Designing a minibinder against papillomavirus protein E6

The target was protein E6 from Firstpapillomavirinae: MDDPEDVWKDYSFLSTCPCRFCSARLSRLDLVGFRDKKWRLIWRNGRPFAACAACVRALLFIERTTYPTVWKSIKQVEELEGKPICKIHVTCTYCGCVLGKDELLLKAWEGRSLRRVRNRWCGSCFDCNHPDPDPEAKTSGKYHAEGETSESES

The starting design was an 85-residue minibinder: MSEEELVKKSMKQIAEDFNDFLVVRGEEPKDINSPDFDAPEEELLEKVIEEMMKIIESGKIPEVKDISVRATAYFVENVFKKILQ

Backbone model:
């Protein structure tokens, strides 16, 4: 087997790796999404596993609903990180893809906030296009379903 | 099996899968029993699982028998998306 960190450069090998969480074979879109995130395979009993998009969405949902989250304006995020927003690693809240420069600049222009979940800044990507909570969002120590706006914190 | 026992079992399974997810993202896995593992928000995970169990008990999801990442994926794709509206 090749170096696990390099496996995402080889779609042929990646396509043989089932999802760790549902055991399903990765679809073409799953493979592209997994590679583009540059994620690692998990090795169990000498067999490699990846993660399909549906399970990634479920795990991201679990993460953002079971950990405290903090909302910061993009200006505040830039202050905290010491660099401009287009240089900050931000992932999509809903699919985990890395947000590109255009996505980040549009969010800054619109005055949107980003969500801090554990150790990552998150916002909605163009493809997911989910409404983010009000830019006046507050820190969250509570959260239930993904579909809730920042109701109790407003 | 009691609802409380099912919730605890589901929380453990999901937490174990979440640790695997952290490895996928290149993070250090955490001991599921440590105070650092999701522990500050155990009550939040319990509430999420309890809400999913209410939906299962209503009979609106015919094939889900336990709470797992796979079941959560089903909820996200088929149930919680409706709630987002």
């Amino acid at each position: 087997m090749d170096d696990p960190e390099d496996v995402w450069k080889d779609y042929s090998f990646l396509s043989t790796c089932p999802c760790r969480f549902c055991s399903a074979r990765l679809s073409r879109l799953d493979l592209v999404g997994f590679r583009d995130k540059k994620w690692r395979l998990i090795w169990r009993n000498g067999r490699p596993f990846a993660a399909c998009a549906a399970c990634v969405r479920a795990l991201l949902f679990i993460e953002r609903t079971t950990y405290p989250t903090v909302w910061k304006s993009i200006k505040q995020v830039e202050e905290l990180e010491g660099k401009p927003i287009c240089k900050i690693h931000v992932t999509c809240t809903y699919c985990g893809c890395v947000l590109g420069k255009d996505e980040l600049l549009l969010k800054a222009w619109e005055g949107r906030s980003l969500r801090r979940v554990r150790n990552r800044w998150c916002g909605s990507c163009f493809d997911c296009n989910h409404p983010d909570p009000d830019p006046e969002a507050k820190t969250s120590g509570k959260y239930h379903a993904e579909g809730e706006t920042s109701e109790s914190e407003s | 099996m009691s609802e409380e026992e099912l919730v605890k079992k589901s929380m453990k399974q999901i937490a174990e899968d979440f640790n695997d997810f952290l490895v996928v993202r290149g993070e250090e896995p955490k001991d599921i029993n440590s105070p650092d593992f999701d522990a500050p928000e155990e009550e939040l995970l319990e509430k999420v699982i309890e809400e999913m169990m209410k939906i299962i008990e209503s009979g609106k999801i015919p094939e889900v028998k336990d709470i797992s990442v796979r079941a959560t994926a089903y909820f996200v794709e088929n149930v919680f998306k409706k709630i987002l509206q």

All structures and outcomes described here were computed rather than measured.

The binder rested on E6 with three helices. In helix 1, binder Phe21 lay against a hydrophobic patch of target Trp39, Val56, Leu59 and Leu60, while binder Asp20 formed salt bridges with target Arg20 and Arg44. The following loop and helix 2 met target Thr66, Tyr67 and Pro68. Helix 3 covered the target helix bearing Arg57, Phe61 and Ile62. Each mutant was made from the best design so far, and all mutations were in the binder.

1. Arg25His replaced a helix 1 arginine that touched target Trp39 and Arg120 and paired with target Glu63, while lying near the like charges of target Arg118 and Arg120. It was predicted to destabilize the complex greatly. No reliable binding arrangement emerged. Histidine may have given up the salt bridge without supplying enough packing in return.

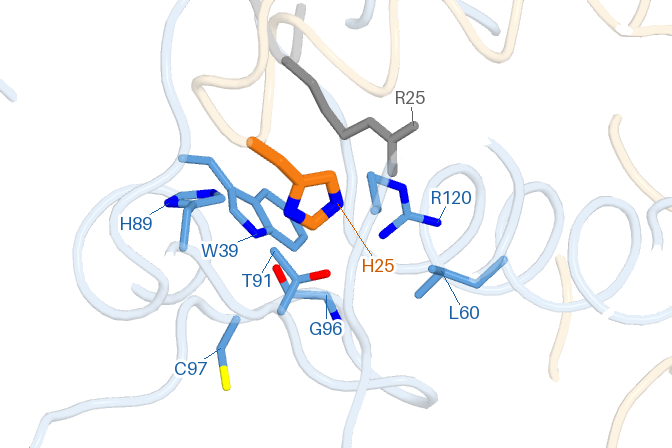
Arg25His, with the old side chain in gray, the new one in orange and target residues, including Trp39, Leu60 and Arg120, in blue. Only one of the repeated predictions is pictured each time, with dashes for its possible hydrogen bonds; a bond that most other predictions lack is treated as absent in the text.

2. Leu44Pro changed a helix 2 residue that rested on target Thr66. This mutant was predicted to destabilize the complex. Proline made no lasting contact and the binder shifted, losing packing against target Phe21, Ile42 and Val56. Proline lacks a backbone amide hydrogen and probably disturbed the helix.

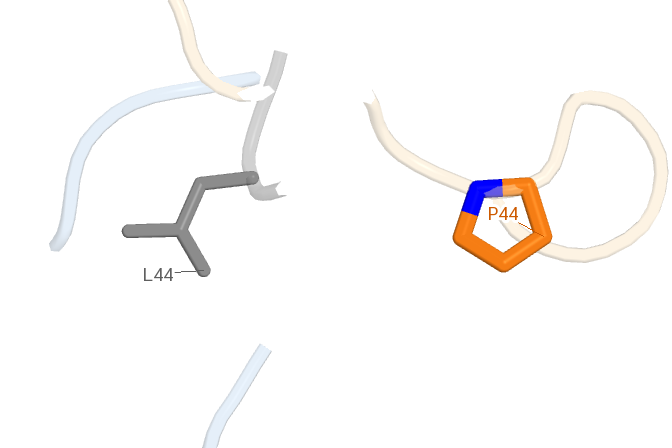
Leu44Pro, with the old binder overlaid on the new pose and no target residue near enough to draw.

3. Val48Leu lengthened a helix 2 side chain that only grazed target Thr65. It was predicted to stabilize the complex and was carried forward. Leu48 reached target Phe61, as did binder Leu84, suggesting that the extra length helped cover this aromatic ring.

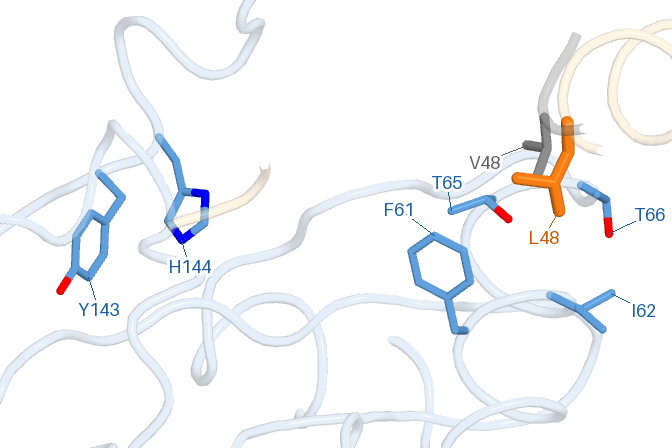
Val48Leu near target Phe61, Ile62, Thr65 and Thr66.

4. Phe18Leu/Arg25Phe altered helix 1, where Phe18 touched target Glu63, Tyr67 and Arg118, and Arg25 met target Trp39, Glu63 and Arg120. The pair was predicted to stabilize the complex, and both mutations were kept. Leu18 lay against target Leu59, Ile62 and Glu63, with a backbone hydrogen bond to target Arg118. Phe25 settled among target Trp39, Leu60, Thr91, Gly96 and Arg120. A ring larger and less polar than histidine may have filled this site while removing charge repulsion, though neither mutation was tested alone.

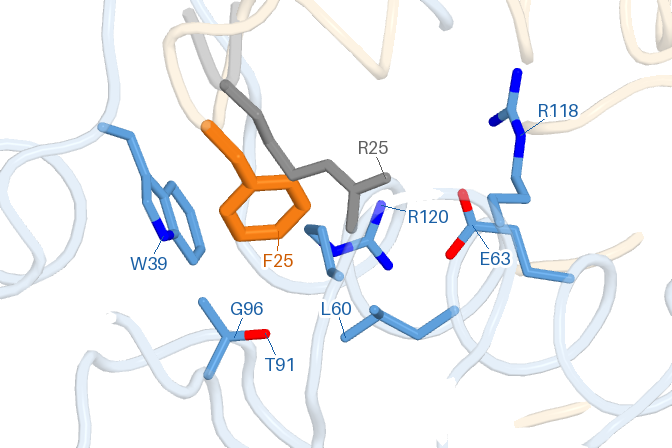
Arg25Phe among target Trp39, Leu60, Thr91, Gly96 and Arg120.

5. Leu18Pro exchanged the leucine lying on target Leu59, Ile62 and Glu63. Strong destabilization was predicted. The binder moved, and Pro18 touched only target Tyr67. Lost hydrophobic packing and a distorted helix 1 were both plausible causes.

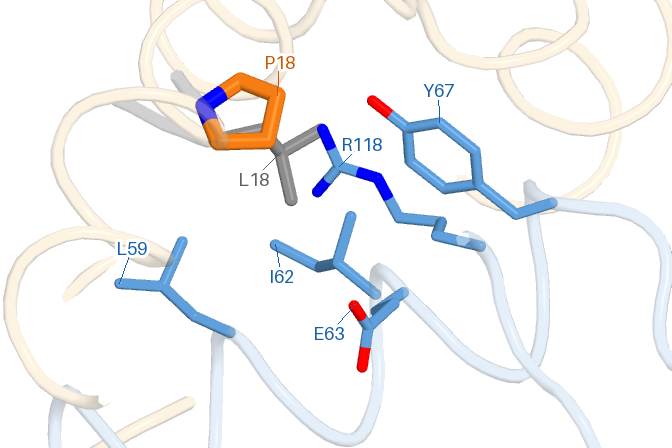
Leu18Pro with target Leu59, Ile62, Glu63 and Tyr67.

6. Glu41Ser shortened a loop residue that touched target Pro68 and shared a backbone hydrogen bond with target Thr66. Predicted stability was essentially unchanged, and the mutation was not kept. Serine lost the Pro68 contact but retained the hydrogen bond, which suggested that the side chain mattered little.

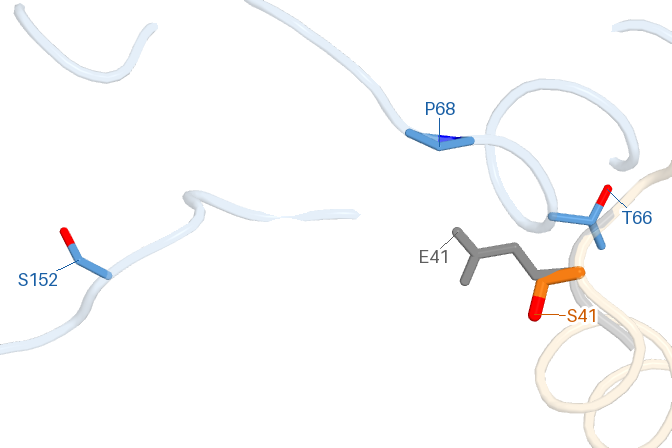
Glu41Ser beside target Thr66 and Pro68.

7. Val24Phe/Pro40Lys replaced a helix 1 valine on target Trp39 and Ile42 and a loop proline on target Tyr67. Together they were predicted to destabilize the complex. Phe24 reached further, adding target Phe21, Phe34 and Phe49 among others, but Lys40 found no stable partner. Binder Asp38 also lost its hold on target Tyr67, and binder Phe25 left target Leu60. Either crowding by the ring or an altered loop could have outweighed the added packing.

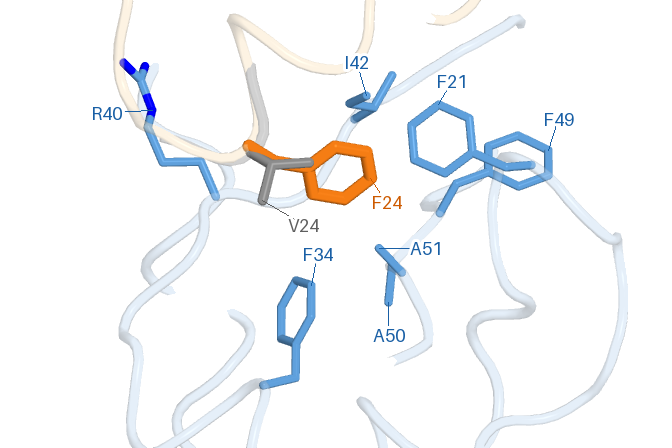
Val24Phe among target Phe21, Phe34, Ile42 and Phe49.

8. Glu77Asp shortened a helix 3 residue that had paired with target Arg57 at the start but no longer held a consistent contact. The complex was predicted to be about as stable as before, so Glu77 stayed. Aspartate was equally unengaged, as might be expected of a conservative change outside the contact surface.

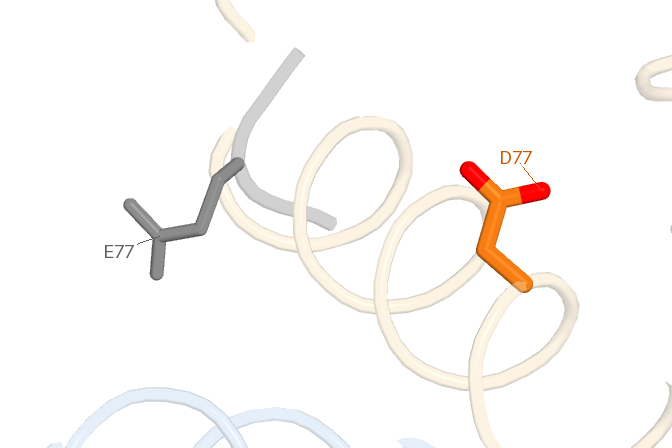
Glu77Asp, with the old binder overlaid on the new pose and no target residue within drawing range.

9. Leu18Arg put a charge in place of the leucine against target Leu59, Ile62 and Glu63. The prediction was a destabilized complex. Arg18 instead hydrogen-bonded to target Thr66 and touched target Tyr67, while binder Asp38 gained a salt bridge with target Arg118. These gains apparently did not repay the lost hydrophobic packing.

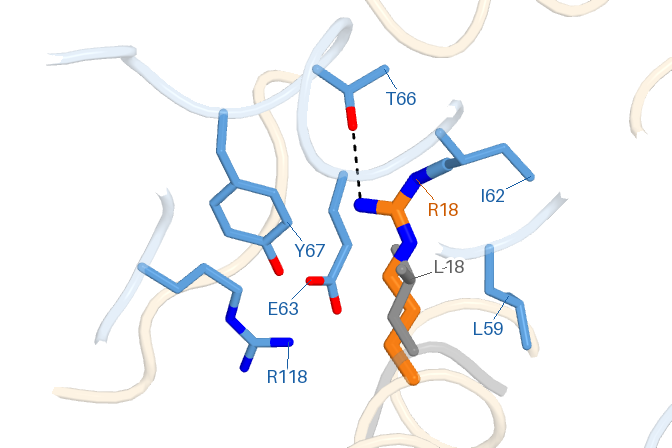
Leu18Arg with target Leu59, Ile62, Thr66 and Tyr67.

10. Leu18Ala/Pro40Ala changed the same leucine on target Leu59, Ile62 and Glu63, along with the proline on target Tyr67. This was predicted to destabilize the complex severely, and the binder could not be placed with confidence. Alanine was probably too short to stand in for leucine, although a more flexible loop may also have contributed.

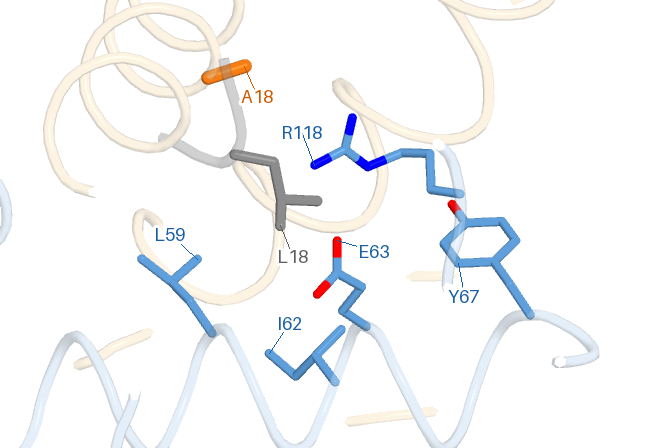
Leu18Ala near target Leu59, Ile62 and Glu63.

11. Gly26Ala added a methyl group just after helix 1, where glycine brushed target Arg40. A large destabilization was predicted. Alanine brushed the same residue, but the binder shifted and its Phe21 lost contact with target Glu63. The local contacts did not explain so large an effect; the turn may require a backbone shape that glycine adopts more easily.

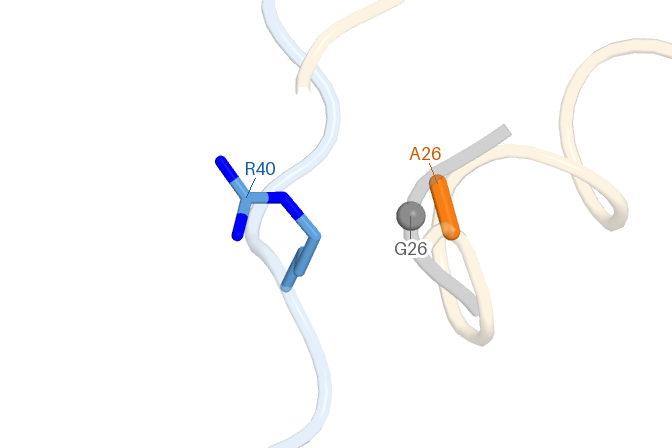
Gly26Ala beside target Arg40.

12. Leu84Phe enlarged a helix 3 residue whose earlier contact with target Phe61 had not persisted. It was predicted to leave stability much the same and was set aside. Phe84 did not engage the target either, and the loss of contact between binder Leu18 and target Glu63 seemed to cost little.

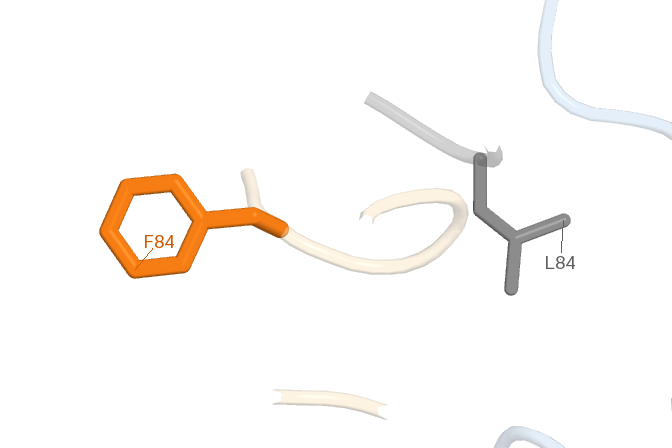
Leu84Phe, with the old binder superimposed on the new pose and no target residue close enough to show.

13. Val24Glu/Ala39Met replaced the valine on target Trp39 and Ile42 and a loop alanine that lightly touched target Tyr67. The combination was predicted to destabilize the complex greatly, leaving no dependable model of binding. Placing a carboxylate on a hydrophobic patch was a likely cause, but the effect of Met39 could not be separated.

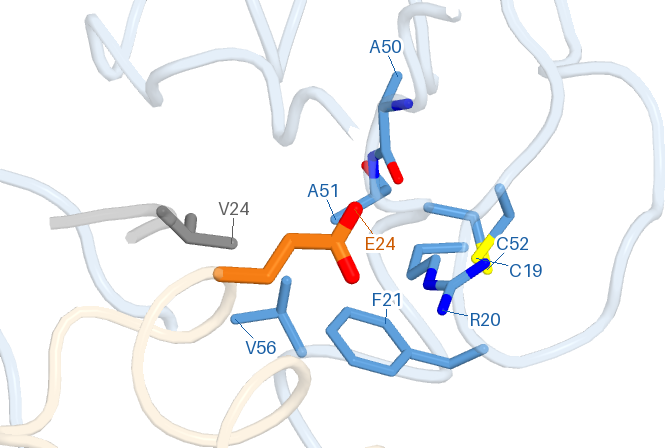
Val24Glu, overlaid on the earlier design's pose, near target Arg20, Phe21, Ala51 and Val56.

14. Leu18Lys/Glu27Asp changed the leucine on target Leu59, Ile62 and Glu63 and a loop glutamate in marginal contact with target Asn119 and Arg120. Severe destabilization was predicted, and the binder's position became uncertain. A charge at position 18 was probably unfavorable, as with arginine, though Asp27 may have added to the cost.

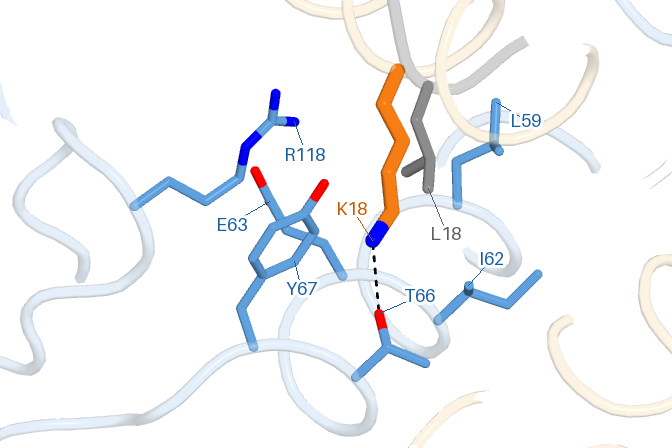
Leu18Lys with target Leu59, Ile62, Glu63 and Arg118.

15. Ser68Asp introduced an acid at a helix 3 position with no regular target contact. It was predicted to stabilize the complex greatly, and this mutant became the best design so far. Asp68 formed salt bridges with target Arg57 and Arg64 and lay against target Phe61. Binder Ile67 and Val69 gained contacts with target Arg57 and Phe61, respectively. The negative charge probably anchored helix 3 to this basic stretch.

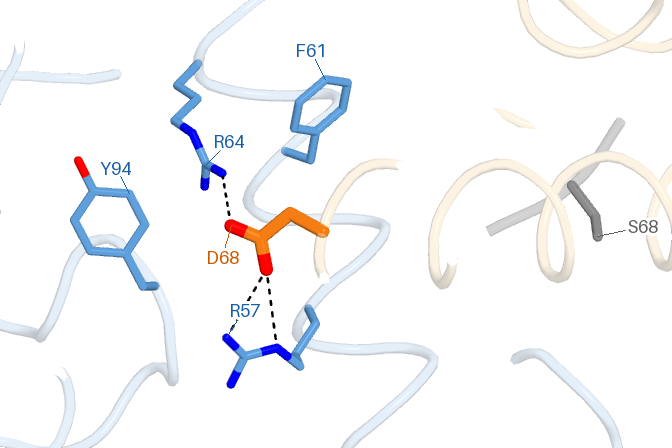
Ser68Asp, with the old binder overlaid on the new pose, near target Arg57, Phe61 and Arg64.

16. Glu63Tyr/Thr72Asn altered a binder loop glutamate with no settled contact and a helix 3 threonine on target Phe61 and Ile62. The pair was predicted to destabilize the complex strongly. Neither new residue held on to the target, binder Asp68 lost its salt bridge with target Arg57, and binder Leu18 left target Ile62. The more polar asparagine may have suited this hydrophobic surface poorly, but Tyr63 could have shared responsibility.

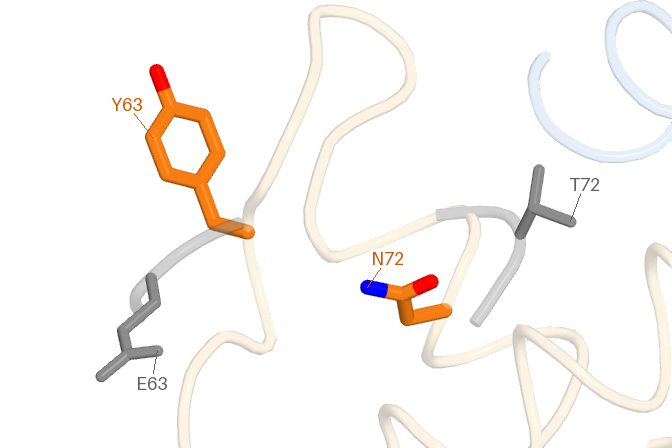
Glu63Tyr/Thr72Asn, with the old binder overlaid on the new pose and no target residue near enough to draw.

17. Leu48Val restored the original residue where leucine now touched target Phe61 and Ile62. Little change in stability was predicted, and Leu48 was retained. Valine only skimmed target Ile62, Thr65 and Thr66. Leucine's earlier advantage may have faded because binder Asp68 and Val69 now also covered target Phe61.

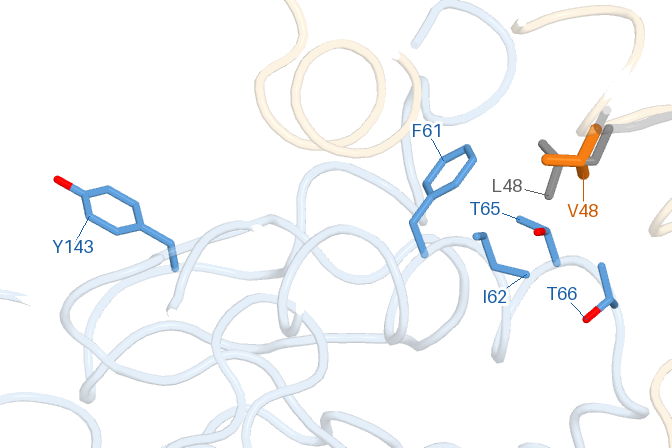
Leu48Val near target Phe61, Ile62, Thr65 and Thr66.

The best design overall carried Phe18Leu/Arg25Phe/Val48Leu/Ser68Asp and was predicted to form a far more stable complex than the starting design, with a confidently modelled interface.

Its sequence was: MSEEELVKKSMKQIAEDLNDFLVVFGEEPKDINSPDFDAPEEELLEKLIEEMMKIIESGKIPEVKDIDVRATAYFVENVFKKILQ

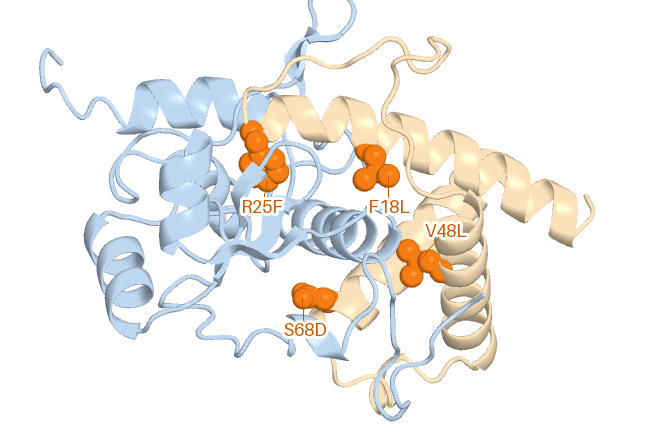
The whole final complex, with the target in pale blue, the binder in pale orange and the side chains that differ from the start as orange spheres.

The predictions favored a hydrophobic face on binder helix 1: leucine at 18 against target Leu59 and Ile62, a compact valine at 24 against target Trp39 and Ile42, and phenylalanine at 25 beside target Trp39 and Leu60. The clearest single gain came from aspartate at binder position 68, paired with target Arg57 and Arg64. Binder Thr72 and Leu48 covered target Phe61 and Ile62, although valine served about as well at 48 once Asp68 was present. Binder Asp20 supplied further salt bridges, and binder Phe21 and Phe75 broad aromatic packing, but these were never varied.

The predictions disfavored proline at binder helix positions 18 and 44, positive charge at 18, histidine at 25 and alanine in place of Gly26. With less certainty, because the mutations came in pairs, they also argued against alanine at 18, a bulky or acidic residue at 24, asparagine at 72 and replacing Pro40.